# A helical minibinder against a DUF4178 protein

The target is a DUF4178 domain-containing protein from *Thalassolituus*, and the sequence used may be just one domain of it. Its binding site combines an N-terminal helix with neighbouring loops and strands.

Target sequence: MYNTQHQLELIRGIHPNAYAPQGTSITELSAGGYIEFGGAYYHLVTVSRYLDVKWNNFKKRKNDYWVYELQLVDLMTSEVRWIEWEYDDELEITETLARIALREISHKGQTITLSALAEIAENESGQVTYQGKTYDYVEDDAWAALYYKTEESEPAAVRMFEFTSADNQYLTIEAWDNEDDRPDREAFLSKPLSSSSIQVVQKKPYINKEQ

Starting binder, 76 residues: MKLKFKDADEIYRFVESRLDLIKNPDVKLFGPLMLLYLRNAKEDPENAPTPEEFKELEEYAEEFQERVEAEKRAAQ

Predicted starting complex, target first:
């Protein structure tokens, strides 16, 4: 949520010299930048990051691998949208479609449980169903991360279980680690996006150096 | 040309009705950002513009209209 002083500063920052060249990659985008996607304009409010870590203890791996999460605000509707990107030999972009209720996700006719998720990950096989649609476990779809909401944030540990439908949509269940007890769980639907469907309009905040 | 507005709602309607007239990417964000600000200010009394901020918004509405007119000239 913006305050009025911050929003006036955003307006003051619109300048011809801040315009991103055609073809600017989403990987060059920083908080305070702007994109066009689907005929609407979005302000990038927060860039969060997931650091791939070891499954059992959340310790860092030898080499860092990051997944970036973009919190976008539609300038016309104020609706918040979420896009993630990662680079693994090629740029991969995913848009979050919806947060969904765990109680509506089933496995073998029963509401999905942590023990079922652990079994699926261990066996590297299984499926879940949501609203009559089947999502299958695919190789390497279970991973652990340290999540940094901002650069200054203390990380939060999470285990992710990802499933893919026949029409290439994703269902992700996140189990947020709680040292004391059962992990908090969240679930999301998402889909892949082409990098060509996103136009970077301005990469970062513009600072006007002239009077 | 100076523009005078009764209140923030009048500025909002002025910009909203002309939003599609801006095609230049360098200024394409200007209208939407003004509308975002004005919506948030209306929804929360703590975010109501001060008299100075309102004057600044009137000046931005003038700049917005100048950009609309420039787009019209460039299209001729």
């Amino acid at each position: 949520m913006y305050n009025t002083q911050h929003q006036l500063e955003l307006i003051r920052g619109i300048h011809p010299n801040a315009y991103a060249p055609q073809g600017t990659s989403i990987t060059e985008l920083s908080a305070g930048g702007y994109i066009e996607f689907g005929g609407a304009y979005y302000h990038l409010v927060t860039v969060s990051r997931y650091l791939d870590v070891k499954w059992n203890n959340f310790k860092k791996r030898k080499n860092d691998y990051w997944v970036y999460e973009l919190q976008l605000v539609d300038l016309m509707t104020s609706e918040v949208r979420w896009i993630e990107w990662e680079y693994d030999d090629e740029l991969e972009i995913t848009e979050t479609l919806a947060r969904i209720a765990l109680r509506e996700i089933s496995h073998k006719g029963q509401t999905i449980t942590l023990s079922a998720l652990a079994e699926i990950a261990e066996n590297e096989s299984g499926q879940v169903t949501y609203q009559g649609k089947t999502y299958d476990y695919v190789e390497d779809d279970a991973w652990a991360a340290l999540y940094y909401k901002t650069e200054e944030s203390e990380p939060a540990a999470v285990r992710m279980f990802e499933f893919t439908s026949a029409d290439n949509q994703y269902l992700t269940i996140e189990a947020w680690d709680n040292e004391d007890d059962r992990p908090d769980r969240e679930a999301f639907l998402s889909k892949p996006l082409s990098s060509s469907s996103i136009q970077v309009v301005q990469k970062k905040p513009y600072i006007n150096k002239e009077q | 040309m100076k523009l005078k507005f009764k209140d923030a709602d009048e500025i909002y309607r002025f910009v909203e009705s002309r939003l599609d007239l801006i095609k230049n990417p360098d200024v394409k964000l200007f209208g939407p950002l003004m509308l975002l600000y004005l919506r948030n200010a209306k929804e929360d009394p703590e975010n109501a513009p001060t008299p100075e901020e309102f004057k600044e918004l009137e000046e931005y509405a003038e700049e917005f209209q100048e950009r609309v007119e420039a787009e019209k000239r460039a299209a001729q």

The target's helix presented Thr4, Gln7, Leu8, Leu10, Ile11 and Arg12. Beside it lay a largely hydrophobic patch of Ile14, Tyr34, Tyr41, Leu75, Met76 and Val201. The binder's second helix ran across both, while its third flanked the target's helix.

All structures here were computed, and every effect on binding was judged from a prediction model's assessment of the interface, not measured. Each variant was made from, and compared with, the best design so far, called the reference.

## Along the target's N-terminal helix

The first variant combined L33W and L57I. The binder's Leu33 had sat among the target's Leu10, Ile11, Ile14, Tyr34 and Leu75, whereas Leu57 only grazed Leu8. It scored below the reference and could not be placed reliably on the target. An indole may have been too large for so enclosed a position, though L57I could have contributed.

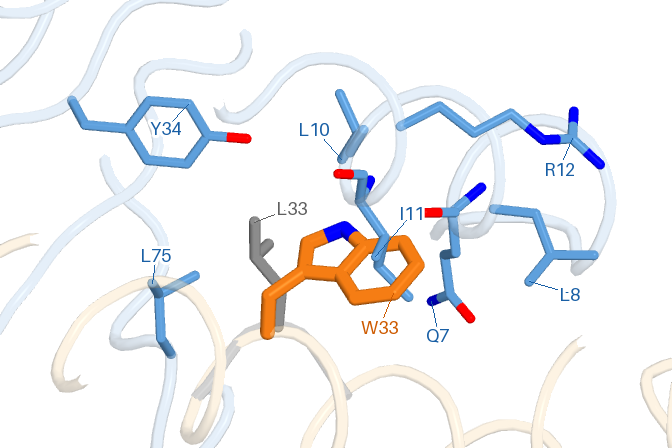
L33W near the target's Leu10, Ile11 and Leu75, overlaid on the earlier pose, with the old side chain gray, the new one orange and target residues blue. In every panel, a dashed line is a polar contact in that particular model; the description keeps to bonds found in a majority of the models.

N40W and E56F replaced two polar binder residues: Asn40, which lay against the target's Gln7, and Glu56, which formed a salt bridge with Arg12. The pair fell below the reference, with no dependable binding mode. Losing the charge pair was a plausible cost.

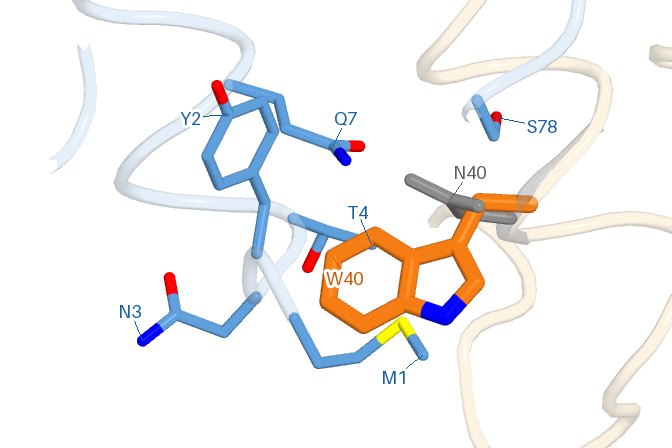
N40W overlaid on the earlier pose, near the target's Tyr2, Thr4 and Gln7.

L33F put a smaller aromatic ring in place of the leucine that touched the target's Leu10, Ile11 and their neighbours. Alone, it scored below the reference, and its placement was uncertain. Hydrophobicity evidently did not suffice, perhaps because a rigid ring fitted less well than branched leucine.

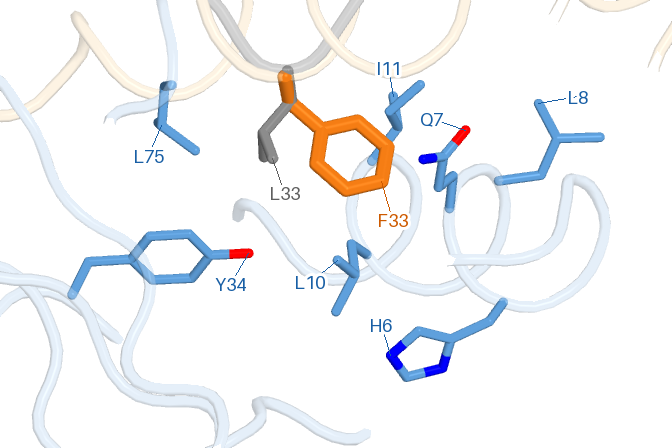
L33F overlaid on the earlier pose, with the target's Leu10, Ile11, Tyr34 and Leu75.

E53K reversed the charge of a binder glutamate resting on the target's Leu8. The score dropped below the reference, and no trustworthy complex emerged. Lysine may have been unwelcome near the target's positive Arg12.

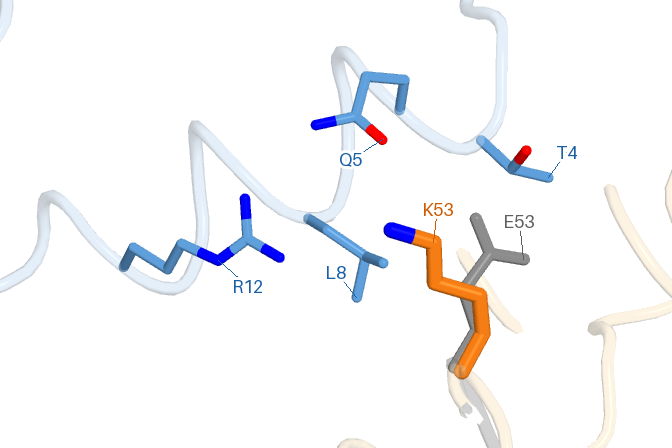
E53K overlaid on the earlier pose, beside the target's Leu8 and Arg12.

## The polar borders and Tyr37

R39N came with E56P. The binder's Arg39 had lain on the target's Met76 and hydrogen-bonded to the backbone of Leu75 and Met76, while Glu56 paired with Arg12. This variant scored below the reference, its orientation unresolved. Asparagine was probably too short for those hydrogen bonds, and proline both removed a charge and risked distorting the third helix.

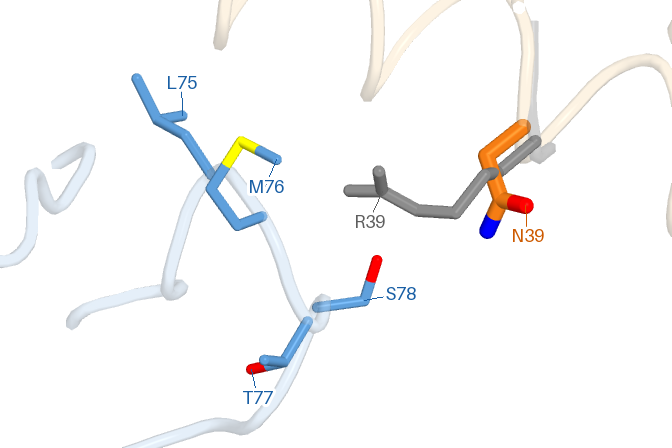
R39N overlaid on the earlier pose, by the target's Leu75 and Met76.

N40Q added one methylene to the binder amide touching the target's Gln7. It scored about level with the reference, although its pose was doubtful. Keeping the same polar group may have made the change neutral, but the reference retained asparagine.

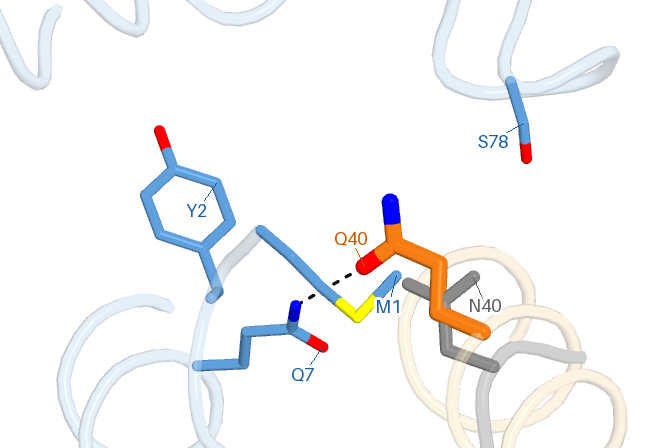
N40Q with the target's Tyr2 and Gln7.

L19F and Y37R altered the binder's Leu19, which touched the target's Met76, and Tyr37, which covered Thr4, Gln7, Leu8 and Ile11. Together they scored below the reference and gave no convincing arrangement. Arginine may have been a poor substitute for a ring spanning two helical turns, though its effect was not isolated.

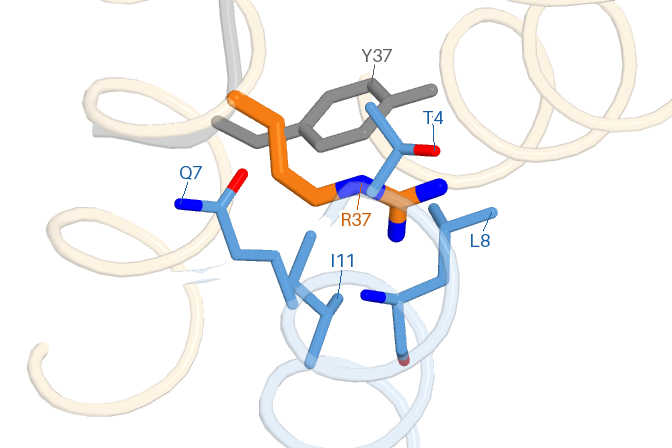
Y37R overlaid on the earlier pose, facing the target's Thr4, Gln7, Leu8 and Ile11.

Y37R was then paired with E53Q, changing two binder residues that both touched the target's Leu8. Again the result was below the reference, without a secure pose. The shared substitution cast suspicion on the loss of tyrosine, although neutralizing Glu53 might also have mattered.

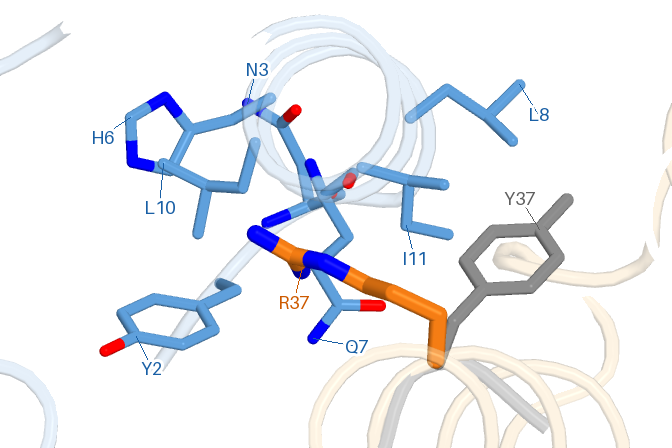
Y37R overlaid on the earlier pose, near the target's Gln7, Leu8 and Ile11.

E56W exchanged only the binder's partner for the target's Arg12. It came in below the reference, and the binder's position was unclear. Tryptophan can stack against arginine, but all three replacements of Glu56 were consistent with a preference for the salt bridge.

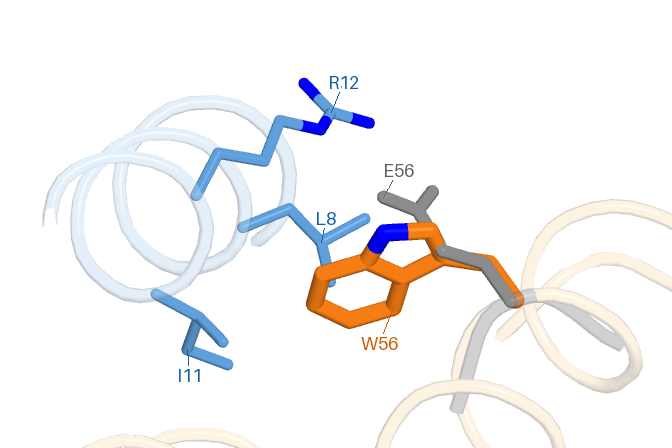
E56W overlaid on the earlier pose, beside the target's Arg12.

## The hydrophobic patch and its rim

F30E introduced an acid where the binder's Phe30 had leaned on the target's Ile11. This scored below the reference and left the docking ambiguous. A carboxylate against isoleucine would probably shed water without gaining a polar partner.

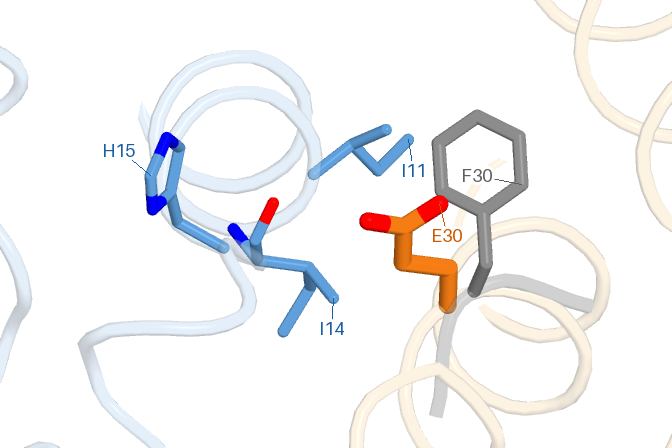
F30E overlaid on the earlier pose, with the target's Ile11, Ile14 and His15.

L29I was combined with M34F. The binder's Leu29 had nestled among the target's Ile14, Tyr34, Tyr41 and Val201, and Met34 just brushed Ile11. The variant scored below the reference, with no reliable structure to show which change was responsible.

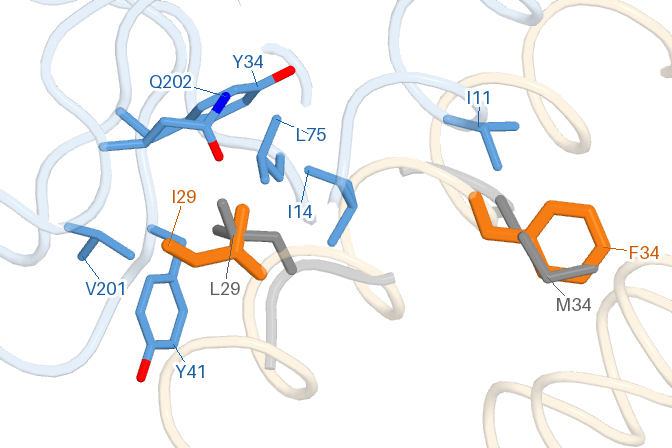
L29I and M34F overlaid on the earlier pose, near the target's Ile11, Ile14, Tyr34 and Tyr41.

D26P accompanied L29I in the next variant. The binder's Asp26 had made only glancing contact with the target's Pro16 and Tyr19, beside the patch holding Leu29. This pair scored far above the reference, and both substitutions were carried forward. Pro26 rested on Tyr19, while Ile29 kept the leucine's partners and added Leu75. Proline suits the first turn of a helix and packs well on aromatic rings, so it may have steadied this end of the second helix. Neither substitution was tested alone, but L29I was clearly compatible with a gain.

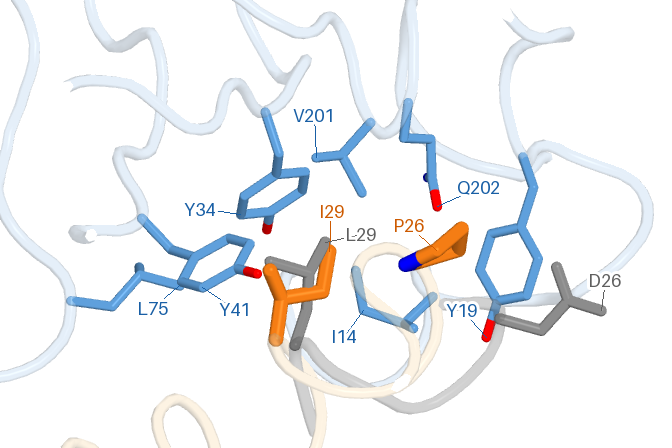
D26P and L29I with the target's Tyr19, Tyr34, Tyr41 and Leu75.

I29M changed the new isoleucine, which touched the target's Ile14, Tyr34, Tyr41, Leu75 and Val201. It scored above the reference and replaced it. Met29 kept the same partners, so the contacts alone did not explain the gain; a flexible, unbranched chain may have fitted them more closely. Elsewhere, the binder's Leu36 reached Gln7 and Met76, and Glu56 packed against Arg12. Its Leu19, Pro32 and Leu33 lost touch with Met76, Leu75 and Ile14, respectively.

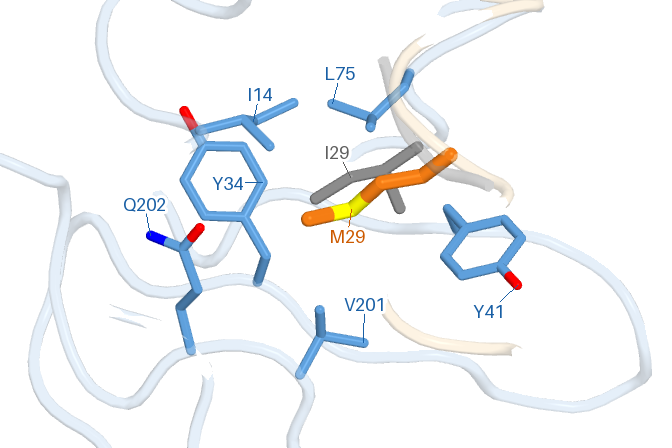
I29M among the target's Ile14, Tyr34, Tyr41, Leu75 and Val201.

P32L and R67Q replaced the binder's Pro32, which lay on the target's Met76, and Arg67, which lay on Pro16. The combination scored above the reference and was kept. Leu32 now spanned Tyr41 and Met76, Gln67 still met Pro16, and the binder's Pro25 gained contact with Gln199. Leucine may have extended the hydrophobic packing and regularized the helix, but the benefit could not be divided between the substitutions.

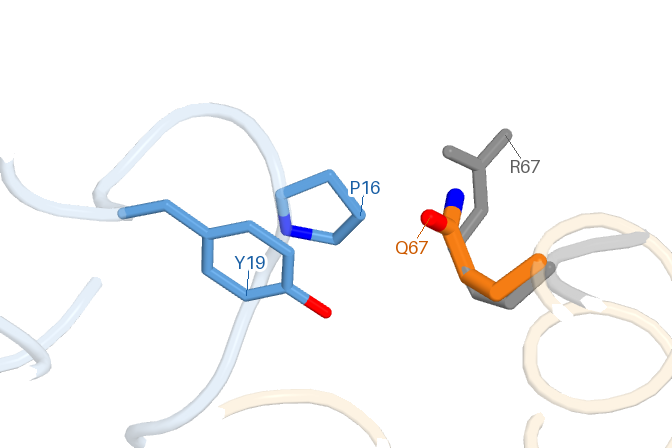
R67Q near the target's Pro16 and Tyr19.

## Around the target's Ile11

L33K and L36I changed the binder's Leu33, now on the target's Leu10 and Ile11, and Leu36, on Gln7 and Met76. The variant scored below the reference. Lys33 gave up Leu10 but reached Ile14 and hydrogen-bonded to its backbone, and Ile36 added Ile11 and Leu75. Meanwhile, the binder's Phe30 and Met34 lost Ile11, and Val27 lost Tyr19. The new contacts may not have repaid that disruption or the cost of a charge in hydrophobic surroundings.

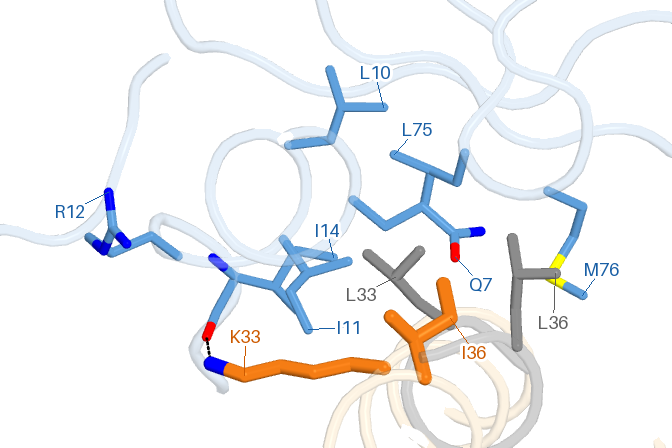
L33K and L36I with the target's Gln7, Leu10, Ile11, Ile14 and Met76.

Y37K and E53M removed the binder's ring from the target's Thr4, Gln7, Leu8 and Ile11, and its acid from beside Leu8. The score fell far below the reference. Met53 still touched Leu8, but Lys37 held only Thr4 and Gln7. The binder also lost its Asn40 hydrogen bond to Gln7 and the contacts of Val27 and Met34. Uncovering the helix's hydrophobic face was a likely cost, consistent with the Y37R variants, though losing Glu53 may have added to it.

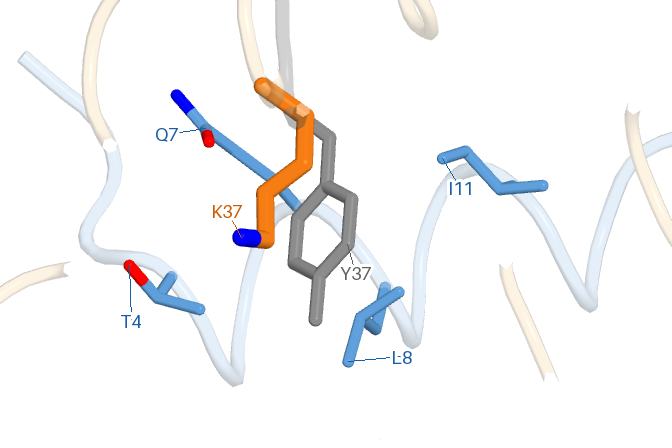
Y37K facing the target's Thr4, Gln7, Leu8 and Ile11.

P26R was joined with L33F. The binder's Pro26 had touched the target's Tyr19 and Val201, and Leu33 had touched Leu10 and Ile11. This variant scored far below the reference. Arg26 added Ile14 and Phe33 added Leu75, but the binder's Val27 lost Tyr19, Met34 lost Ile11, and Tyr60 lost Arg12. Phenylalanine, already unfavorable alone, may have displaced its neighbours, and removing proline may have loosened the helix's first turn.

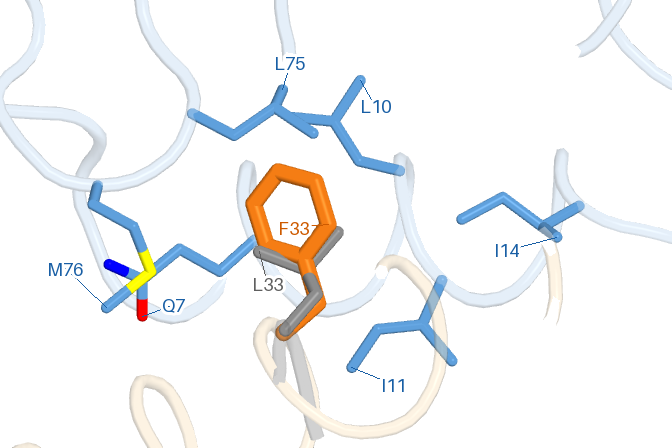
L33F with the target's Leu10, Ile11 and Leu75.

## What the target wants from a binder

The best design carried D26P, L29M, P32L and R67Q. It scored far above the start, with a confidently predicted interface.

Final binder: MKLKFKDADEIYRFVESRLDLIKNPPVKMFGLLMLLYLRNAKEDPENAPTPEEFKELEEYAEEFQEQVEAEKRAAQ

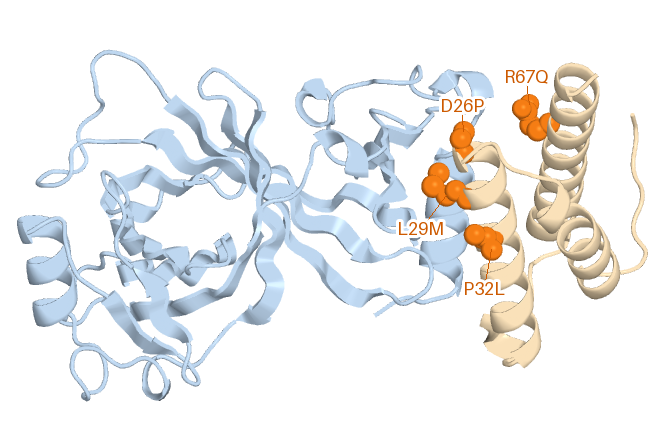
The final complex, with the target pale blue, the binder pale orange and side chains that differ from the start as orange spheres.

The predictions favored a continuous nonpolar face on the binder's second helix. Flexible Met29 occupied the patch around the target's Tyr34 and Tyr41, while Leu33, Phe30 and aromatic Tyr37 surrounded Ile11. Pro26 against the target's Tyr19, and Leu32 across Tyr41 and Met76, extended this face, although each arrived with a second substitution.

At the borders, the predictions favored an acid at binder position 56 for the target's Arg12, glutamate at 53, and an amide at 40 near Gln7. They argued against aromatic bulk at 33, charge at 30, 33 or 37, and a positive residue at 53. Extra contacts at a substituted position were no assurance of better predicted binding when neighbouring residues lost theirs.